The target is a PemK/MazF family toxin from a type II toxin-antitoxin system. Its binding site spans the N-terminal strand, an acidic strand and loop, and a stretch leading into a helix near the C-terminus.

Target sequence: MIFRGAVYEIKALPGARGHEQQGRRCAVIIQSDRFPASTVIVALTSTSAGHAIYRPEIELDGVRTRVLTDQIYTVAPERLGEFKGSLDREELAELDRGLMLKLGLL

The starting binder is an antibody Fv: VH: EVTLKESGPALVKPTQTLTLTCTFSGFSRPFEEQGPGWIRQPPGKALEWLANIKQDRGNKYNPSLKNRLTISKDTSKNQVVLTMTNMDPVDTATYYCARSVHHVFVVWGQGTMVTVSS VL: DIQMTQSPSSLSASVGDRVTITCLASEDISFVVAWYQQKPGKAPKLLIYANRVLQSGVPSRFSGSGSGTDYTLTISSLQPEDFATYYCQQGLDYPSTFGGGTKVEIK

A model of the two together, with the target as the first chain:
């Protein structure tokens, strides 16, 4: 099920250098549900990333996790692994604010 | 493997304060985000959410009961305590604690029946 | 607050029947719905979350569907052990809210 705010495991992105090639990562679907598409726009998550006002915190598997609005990717739906949950209304509002801040849309 | 057990009085008089304790075990780690919530069910009626422990965003309460409810956590004892003031016969119900993940109650205690009568 | 209106309030069906239970949310809940089964004298048991993800150990005859405000729990072939009351619940916003329940009786 692909909808905005859904959280999935994903494989490391191809062609990434340095930090992006390791381990299992989770990602939040950030694209609108109003426009069917063959690809999925996601923001990666991290349990270890530093605090920033554009990195909202969510609960994932009972662990506080940051959504990296500065690490946005377009992925094929086949890259989405296990469904890990969904953001609630408060978390979605913080995600929206984080995206607007990081993308300069204030 | 996660278990929860409710404890507290079976009978409470009107106007008294109810205190219920949820003791939990089998959690793989002691994260605040896994703390139990409380749900009640009057006999023959639907489920009603009461409260959830939250650390980073403040505890959450059913707004229809907010002035009557207090939820607290003792991590050293793996316990969550619900206090409900000014009990009334309409509050007669089975009270459950349950592990909450993403607003979903994934594991429930067996419940404890609380009767409010004079 | 998000209200969950569940229908029917009760139904009777035979073993092997396809059973559908409907839950209507007062606003778009974006697939964030859970379904619970409760047998008499027992605590509720989670069946489905996020509209269609089966909880571990739940038989595949249970499925969820729907979108927006309209959601459905389906039992594809009713079994004797499925006699129970079923509840939907939205997980999008506080307060957490449940439907009024649907009692399924075996003929």
């Amino acid at each position: 099920m692909i909808f905005r705010g859904a959280v999935y495991e994903i494989k490391a992105l191809p062609g990434a250098r340095g930090h992006e090639q390791q381990g299992r990562r989770c990602a939040v679907i950030i694209q609108s549900d109003r426009f069917p598409a063959s690809t999925v726009i996601v923001a990666l998550t991290s349990t270890s990333a530093g605090h920033a006002i554009y990195r909202p915190e969510i609960e994932l598997d009972g662990v506080r996790t940051r959504v990296l609005t500065d690490q946005i990717y377009t992925v094929a739906p086949e890259r989405l692994g296990e469904f890990k949950g969904s953001l609630d209304r408060e978390e979605l509002a913080e995600l929206d604010r984080g995206l607007m801040l990081k993308l300069g849309l204030l | 493997e996660v278990t929860l057990k409710e404890s507290g009085p079976a009978l409470v008089k009107p106007t008294q304060t109810l205190t219920l304790t949820c003791t939990f075990s089998g959690f793989s780690r002691p994260f605040e985000e896994q703390g139990p919530g409380w749900i009640r069910q009057p006999p023959g009626k639907a489920l009603e959410w009461l409260a959830n422990i939250k650390q980073d965003r403040g505890n959450k309460y059913n707004p229809s009961l907010k002035n009557r409810l207090t939820i607290s956590k003792d991590t050293s004892k793996n316990q969550v305590v619900l206090t409900m003031t000014n009990m009334d016969p309409v509050d007669t119900a089975t009270y459950y604690c349950a592990r909450s993940v993403h607003h979903v109650f994934v594991v429930w205690g067996q419940g404890t029946m609380v009767t409010v009568s004079s | 607050d998000i209200q969950m209106t569940q229908s029917p309030s009760s139904l009777s069906a035979s073993v092997g029947d396809r059973v559908t239970i409907t839950c209507l949310a007062s606003e778009d809940i974006s697939f964030v719905v859970a379904w619970y089964q409760q047998k008499p004298g027992k605590a509720p048991k989670l069946l489905i979350y996020a509209n269609r993800v089966l909880q571990s150990g739940v038989p595949s005859r249970f499925s969820g569907s729907g979108s927006g405000t309209d959601y459905t729990l389906t039992i594809s072939s009713l079994q004797p052990e499925d006699f129970a009351t079923y509840y939907c619940q939205q997980g999008l916003d506080y307060p957490s809210t449940f439907g009024g329940g649907t009692k399924v009786e075996i003929k």

All structures and outcomes here are computed predictions, not laboratory measurements. Binder residues are marked HC (heavy chain) or LC (light chain), and unmarked residues belong to the target. Numbering runs sequentially along each chain.

## Step 1: HC 33 and 103

The HC changes E to D at position 33 and H to K at position 103 give a design that ranks far lower than the start. Originally, HC E33 in CDR-H1 rests against G62, and HC H103 in CDR-H3 packs against D88 and hydrogen-bonds to it. The variant has no reliable pose, so its contacts cannot show which change is responsible.

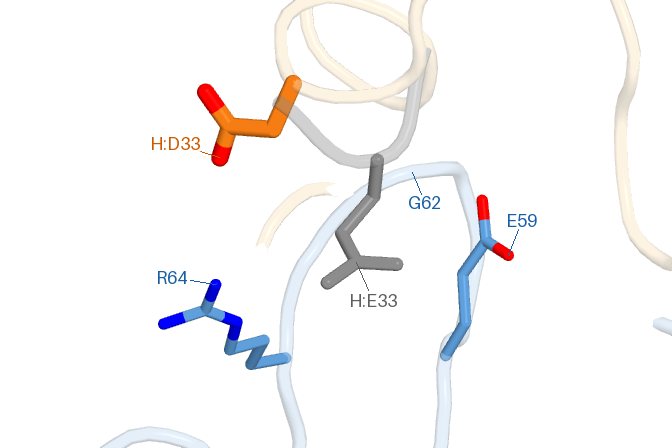
HC E to D at position 33, overlaid on the earlier pose, with the old side chain gray, the new one orange and target E59, G62 and R64 blue. The close-ups each come from a single predicted structure, whose polar contacts are dashed; only those that persist from model to model count as bonds in the text.

## Step 2: HC 56

Changing D to E at position 56 of the HC leaves the ranking about level, and the start remains the running best. Either acid in this CDR-H2 position lies against R64 and close to the like charge of E57. The extra methylene apparently does nothing to resolve this mixed environment.

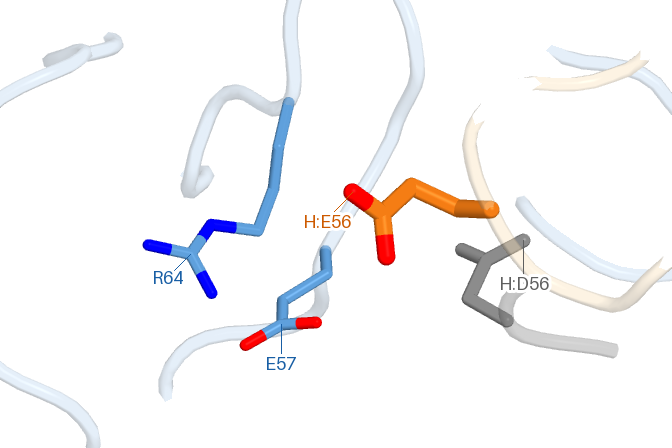
HC D to E at position 56, with target E57 and R64.

## Step 3: HC 33, LC 27 and 31

With HC E to H at position 33, LC E to W at position 27 and LC F to M at position 31, the design comes out far behind in the prediction. The changes remove the acid that pairs with R89 (LC E27) and the ring that covers M1 and F3 (LC F31), and alter the residue beside G62. No dependable pose emerges to separate their effects.

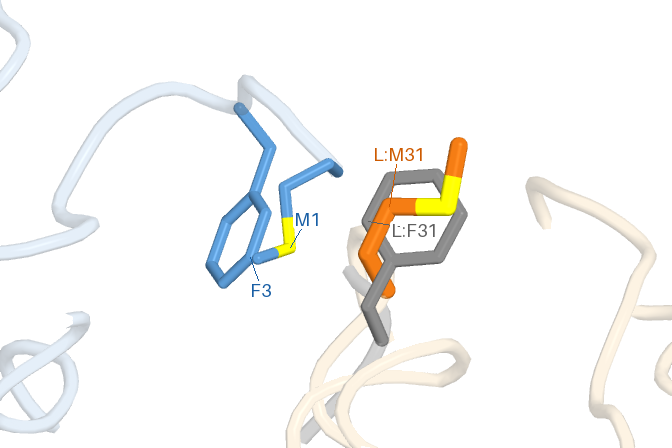
LC F to M at position 31, with target M1 and F3.

## Step 4: LC 30

The LC change S to N at position 30 ranks higher and becomes the running best. Serine in this CDR-L1 position only grazes F3, whereas asparagine hydrogen-bonds to the backbone of R4. The longer amide probably helps by reaching a main-chain partner that the hydroxyl cannot.

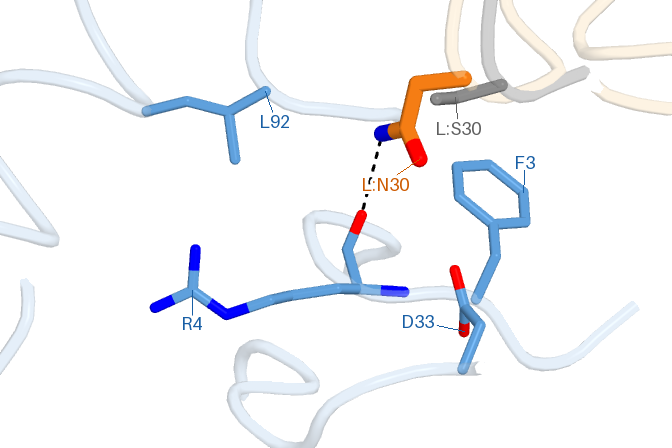
LC S to N at position 30, with target F3, R4, D33 and L92.

## Step 5: LC 32

A variant with LC V to Y at position 32 is far inferior by the score. Valine just brushes S86, while tyrosine lies against F3, S86 and L87 and hydrogen-bonds to the L87 backbone. However, LC N30 loses its bond to R4, and HC R29 loses its hydrogen bond and salt bridge to D61. The large ring seems to gain local contact at the expense of the wider fit.

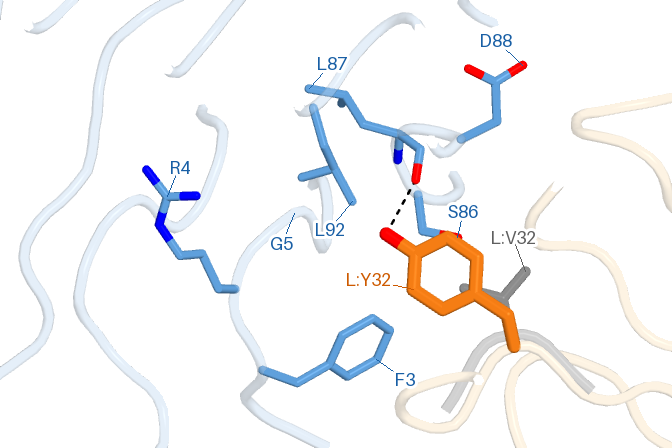
LC V to Y at position 32, with target residues including F3, R4, S86 and L87.

## Step 6: HC 29, LC 31 and 93

Combining HC R to Y at position 29, LC F to L at position 31 and LC D to W at position 93 is expected to give a much weaker binder. In the running best, HC R29 forms a salt bridge with D61, LC D93 forms one with R89, and LC F31 covers M1 and F3. Both charges and that ring go at once, and the variant cannot be placed with confidence.

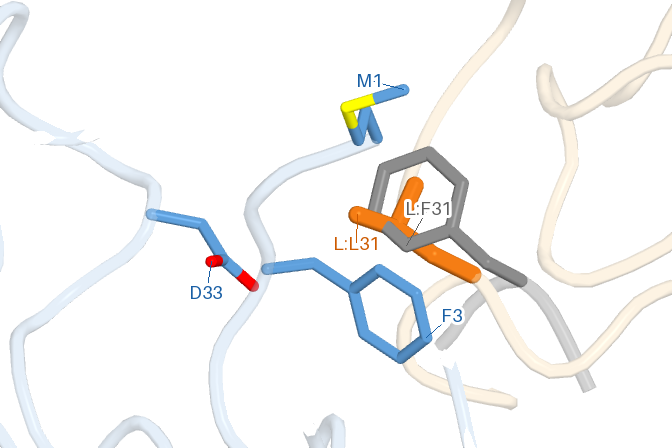
LC F to L at position 31, with target M1, F3 and D33.

## Step 7: HC 29 and 102

The HC changes R to Y at position 29 and H to T at position 102 rank lower. HC Y29 finds no stable contact, and HC 102 only skims the target before and after. HC Q34 gains contact with E59. Losing the arginine's bonds to D61 is a plausible cause, though neither change is tested alone.

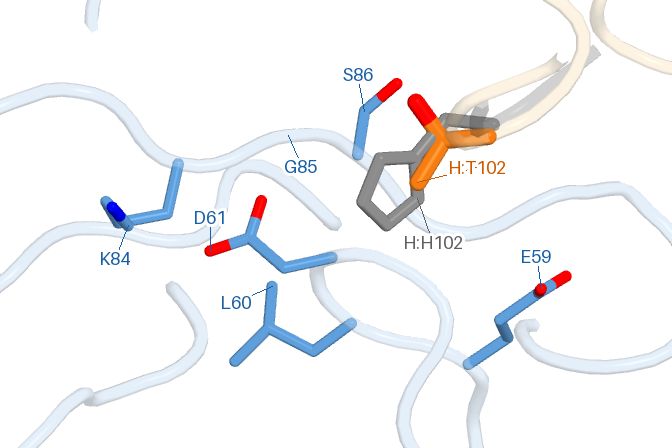
HC H to T at position 102, with target residues including E59, G85 and S86.

## Step 8: HC 101, LC 31 and 92

Together, HC V to I at position 101, LC F to H at position 31 and LC L to F at position 92 come out ahead in the prediction and are carried forward. LC F92 in CDR-L3 keeps the packing against D88 and R89 and the main-chain hydrogen bond to R89, and also reaches target L92.

LC H31 retains F3 but not M1, and HC 101 still has no consistent contact. The added hydrophobic packing may outweigh the hydrogen bonds lost from HC R29 to D61 and from HC H103 to D88, but its share is not isolated.

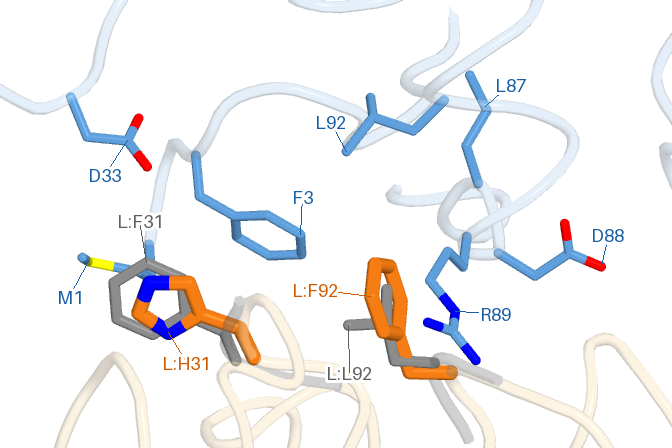
LC L to F at position 92 and F to H at position 31, with target residues including F3, D88, R89 and L92.

## Step 9: LC 52

The score is essentially unmoved by LC R to S at position 52, and the change is not kept. Arginine in this CDR-L2 position lies against M1, which serine hardly reaches. That contact therefore appears to contribute little.

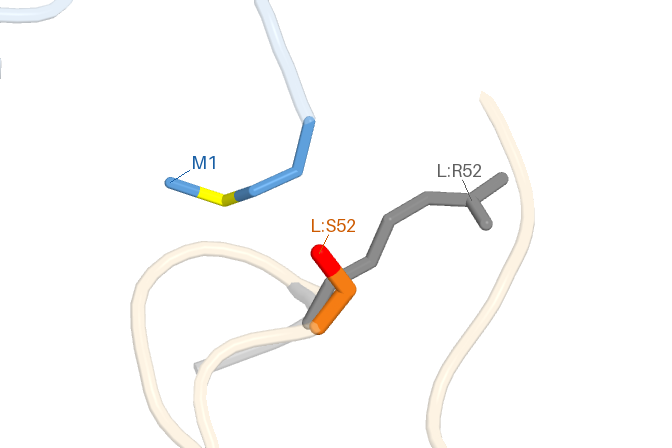
LC R to S at position 52, with target M1.

## Step 10: HC 100 and 102

With the HC changes S to I at position 100 and H to K at position 102, the design is expected to be a stronger binder and becomes the running best. HC H102 lies against K84 and G85, bonded to the K84 backbone. Lysine instead hydrogen-bonds to the backbones of E59 and S86 and forms a salt bridge with E91. A long, flexible cation plausibly suits this acidic patch.

HC 100 makes no lasting contact in either form, though it could act indirectly. The pose shifts, restoring the bond from HC H103 to D88 and taking LC Y49 off F83.

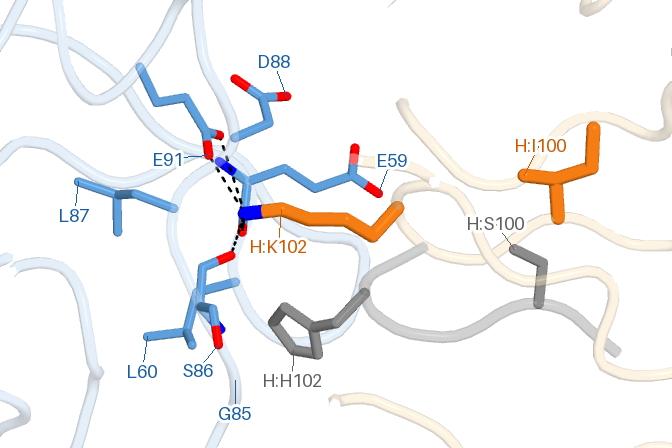
HC H to K at position 102 and S to I at position 100, with target residues including E59, S86 and E91.

## Step 11: HC 101, LC 32

The pairing of HC I to N at position 101 with LC V to H at position 32 is superior by the score, and both changes are kept. Each old side chain only brushes the target. Now HC N101 hydrogen-bonds to D61, while LC H32 bonds to S86 and the L87 backbone and rests against D88.

HC P30 and HC F31 also settle onto the stretch from D61 to V63, although LC R52 loses contact with Y8 and F83. Histidine may fit LC 32 because it offers hydrogen bonds with less bulk than tyrosine, but either change could supply the gain.

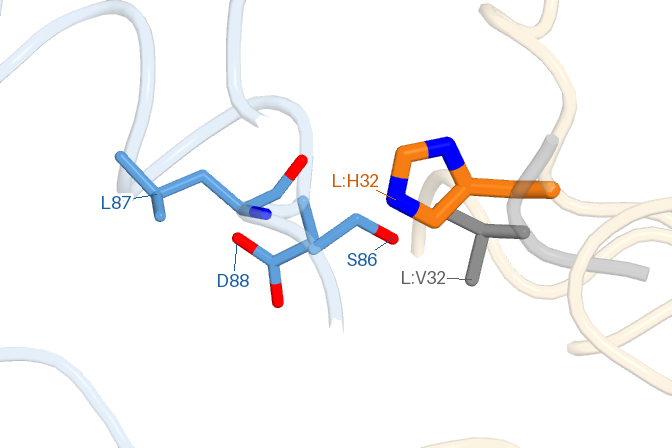
LC V to H at position 32, with target S86, L87 and D88.

## Step 12: HC 102, LC 31

Changing HC K to Y at position 102 and LC H to W at position 31 puts the design behind in the prediction. Tyrosine lies against K84 and G85, giving up the lysine's hydrogen bonds and its salt bridge to E91. Tryptophan keeps F3 but loses M1. The pose moves, and HC P30 and HC F31 lose their packing. New contacts, including a salt bridge from HC K60 to E90, apparently do not compensate.

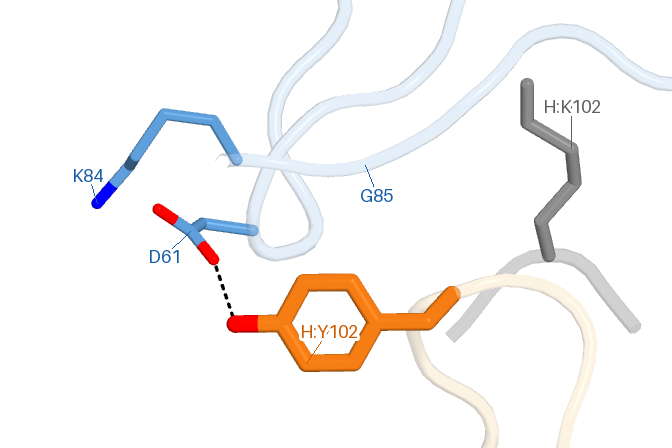
HC K to Y at position 102, with the old binder overlaid on the new pose beside target D61, K84 and G85.

## Step 13: LC 30, 53 and 93

The LC changes N to R at position 30, V to G at position 53 and D to P at position 93 rank far lower. LC R30 loses the bond to the R4 backbone, LC G53 scarcely reaches F83, and LC P93 touches R89 without a charge to pair with it. The pose also shifts, breaking the packing of HC P30 and HC F31. Any of these losses could contribute.

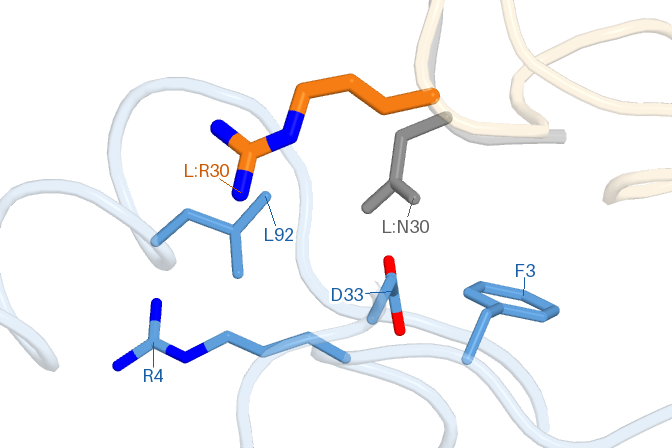
LC N to R at position 30, with target F3, R4, D33 and L92.

## Step 14: HC 31 and 57, LC 93

A design with HC F to H at position 31, HC R to K at position 57 and LC D to E at position 93 roughly ties with the running best, which stays. HC H31 loses most of the packing against D61 and G62. HC K57 no longer rests on R64 but remains near its like charge. LC E93 preserves the salt bridge to R89, suggesting that either acid serves.

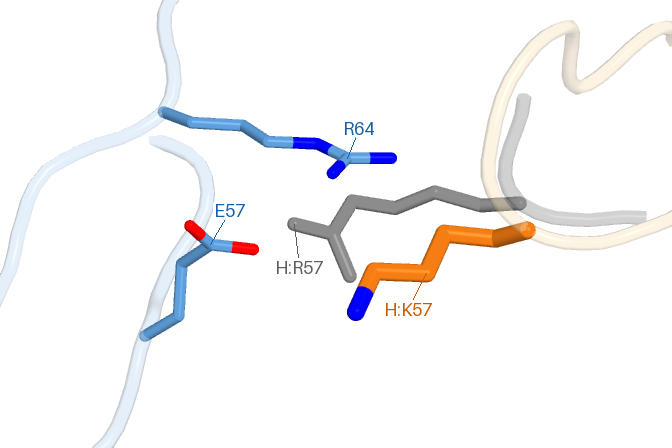
HC R to K at position 57, with target E57 and R64.

## Step 15: HC 34 and 57

The HC changes Q to F at position 34 and R to K at position 57 come out about even and are not retained. HC F34 trades a hydrogen bond to the G62 backbone for packing. HC K57 leaves R64 for a salt bridge with E57. That exchange looks favorable, and the contacts do not explain the lack of gain.

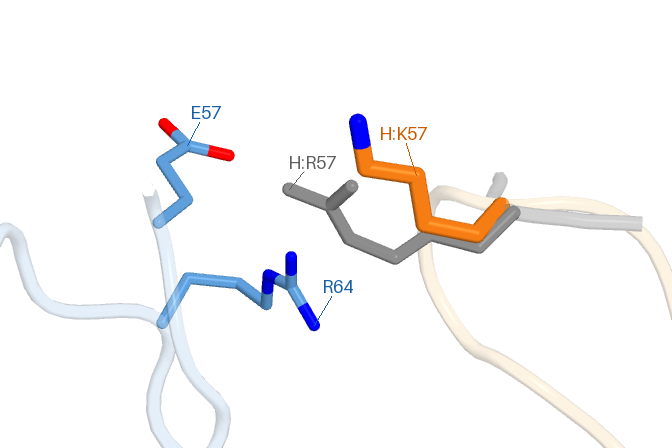
HC R to K at position 57, beside target E57 and R64.

## Step 16: HC 34, LC 31 and 32

With HC Q to V at position 34, LC H to Y at position 31 and LC H to N at position 32, the ranking is much the same, and the running best stands. HC V34 gives up the bond to G62, LC Y31 keeps only F3, and LC N32 keeps only the bond to S86. Added packing of HC K102 against E91 may offset these losses.

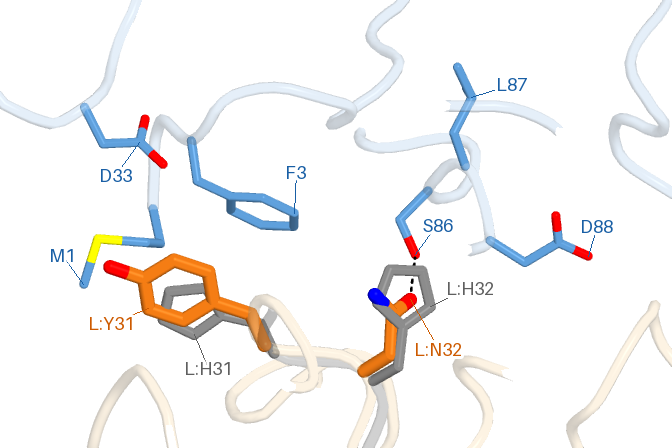
LC H to N at position 32 and H to Y at position 31, with target residues including F3, S86, L87 and D88.

## The resulting design

The best design overall comes from step 11. It ranks far higher than the start and has a confidently predicted interface. It carries HC I100, N101 and K102, along with LC N30, H31, H32 and F92.

Final sequence: VH: EVTLKESGPALVKPTQTLTLTCTFSGFSRPFEEQGPGWIRQPPGKALEWLANIKQDRGNKYNPSLKNRLTISKDTSKNQVVLTMTNMDPVDTATYYCARINKHVFVVWGQGTMVTVSS VL: DIQMTQSPSSLSASVGDRVTITCLASEDINHHVAWYQQKPGKAPKLLIYANRVLQSGVPSRFSGSGSGTDYTLTISSLQPEDFATYYCQQGFDYPSTFGGGTKVEIK

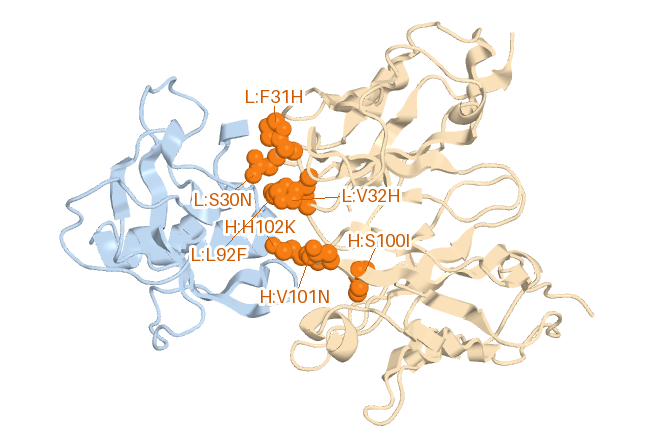
The whole final complex, with the target pale blue, the binder pale orange and side chains that differ from the start as orange spheres.

## What this target wants

The predictions favor polar side chains that reach the target's exposed backbone. Asparagine at LC 30, bonded to R4, is the only gain traced to a single change. At LC 32, histidine or asparagine can engage S86, whereas tyrosine is best avoided.

Evidence from combined changes favors lysine at HC 102 between E59 and E91, asparagine at HC 101 facing D61, and phenylalanine at LC 92 against the helix. Every design that holds or improves its rank also keeps histidine at HC 103 beside D88, an acid at LC 93 for R89, and a single aromatic ring at LC 31 against F3.

LC 52 and HC 31, 34, 56 and 57 tolerate the substitutions tried. The predictions disfavor combinations that remove the charged partners of R89 or E91, as well as added bulk that makes local contacts while disrupting the rest of the interface.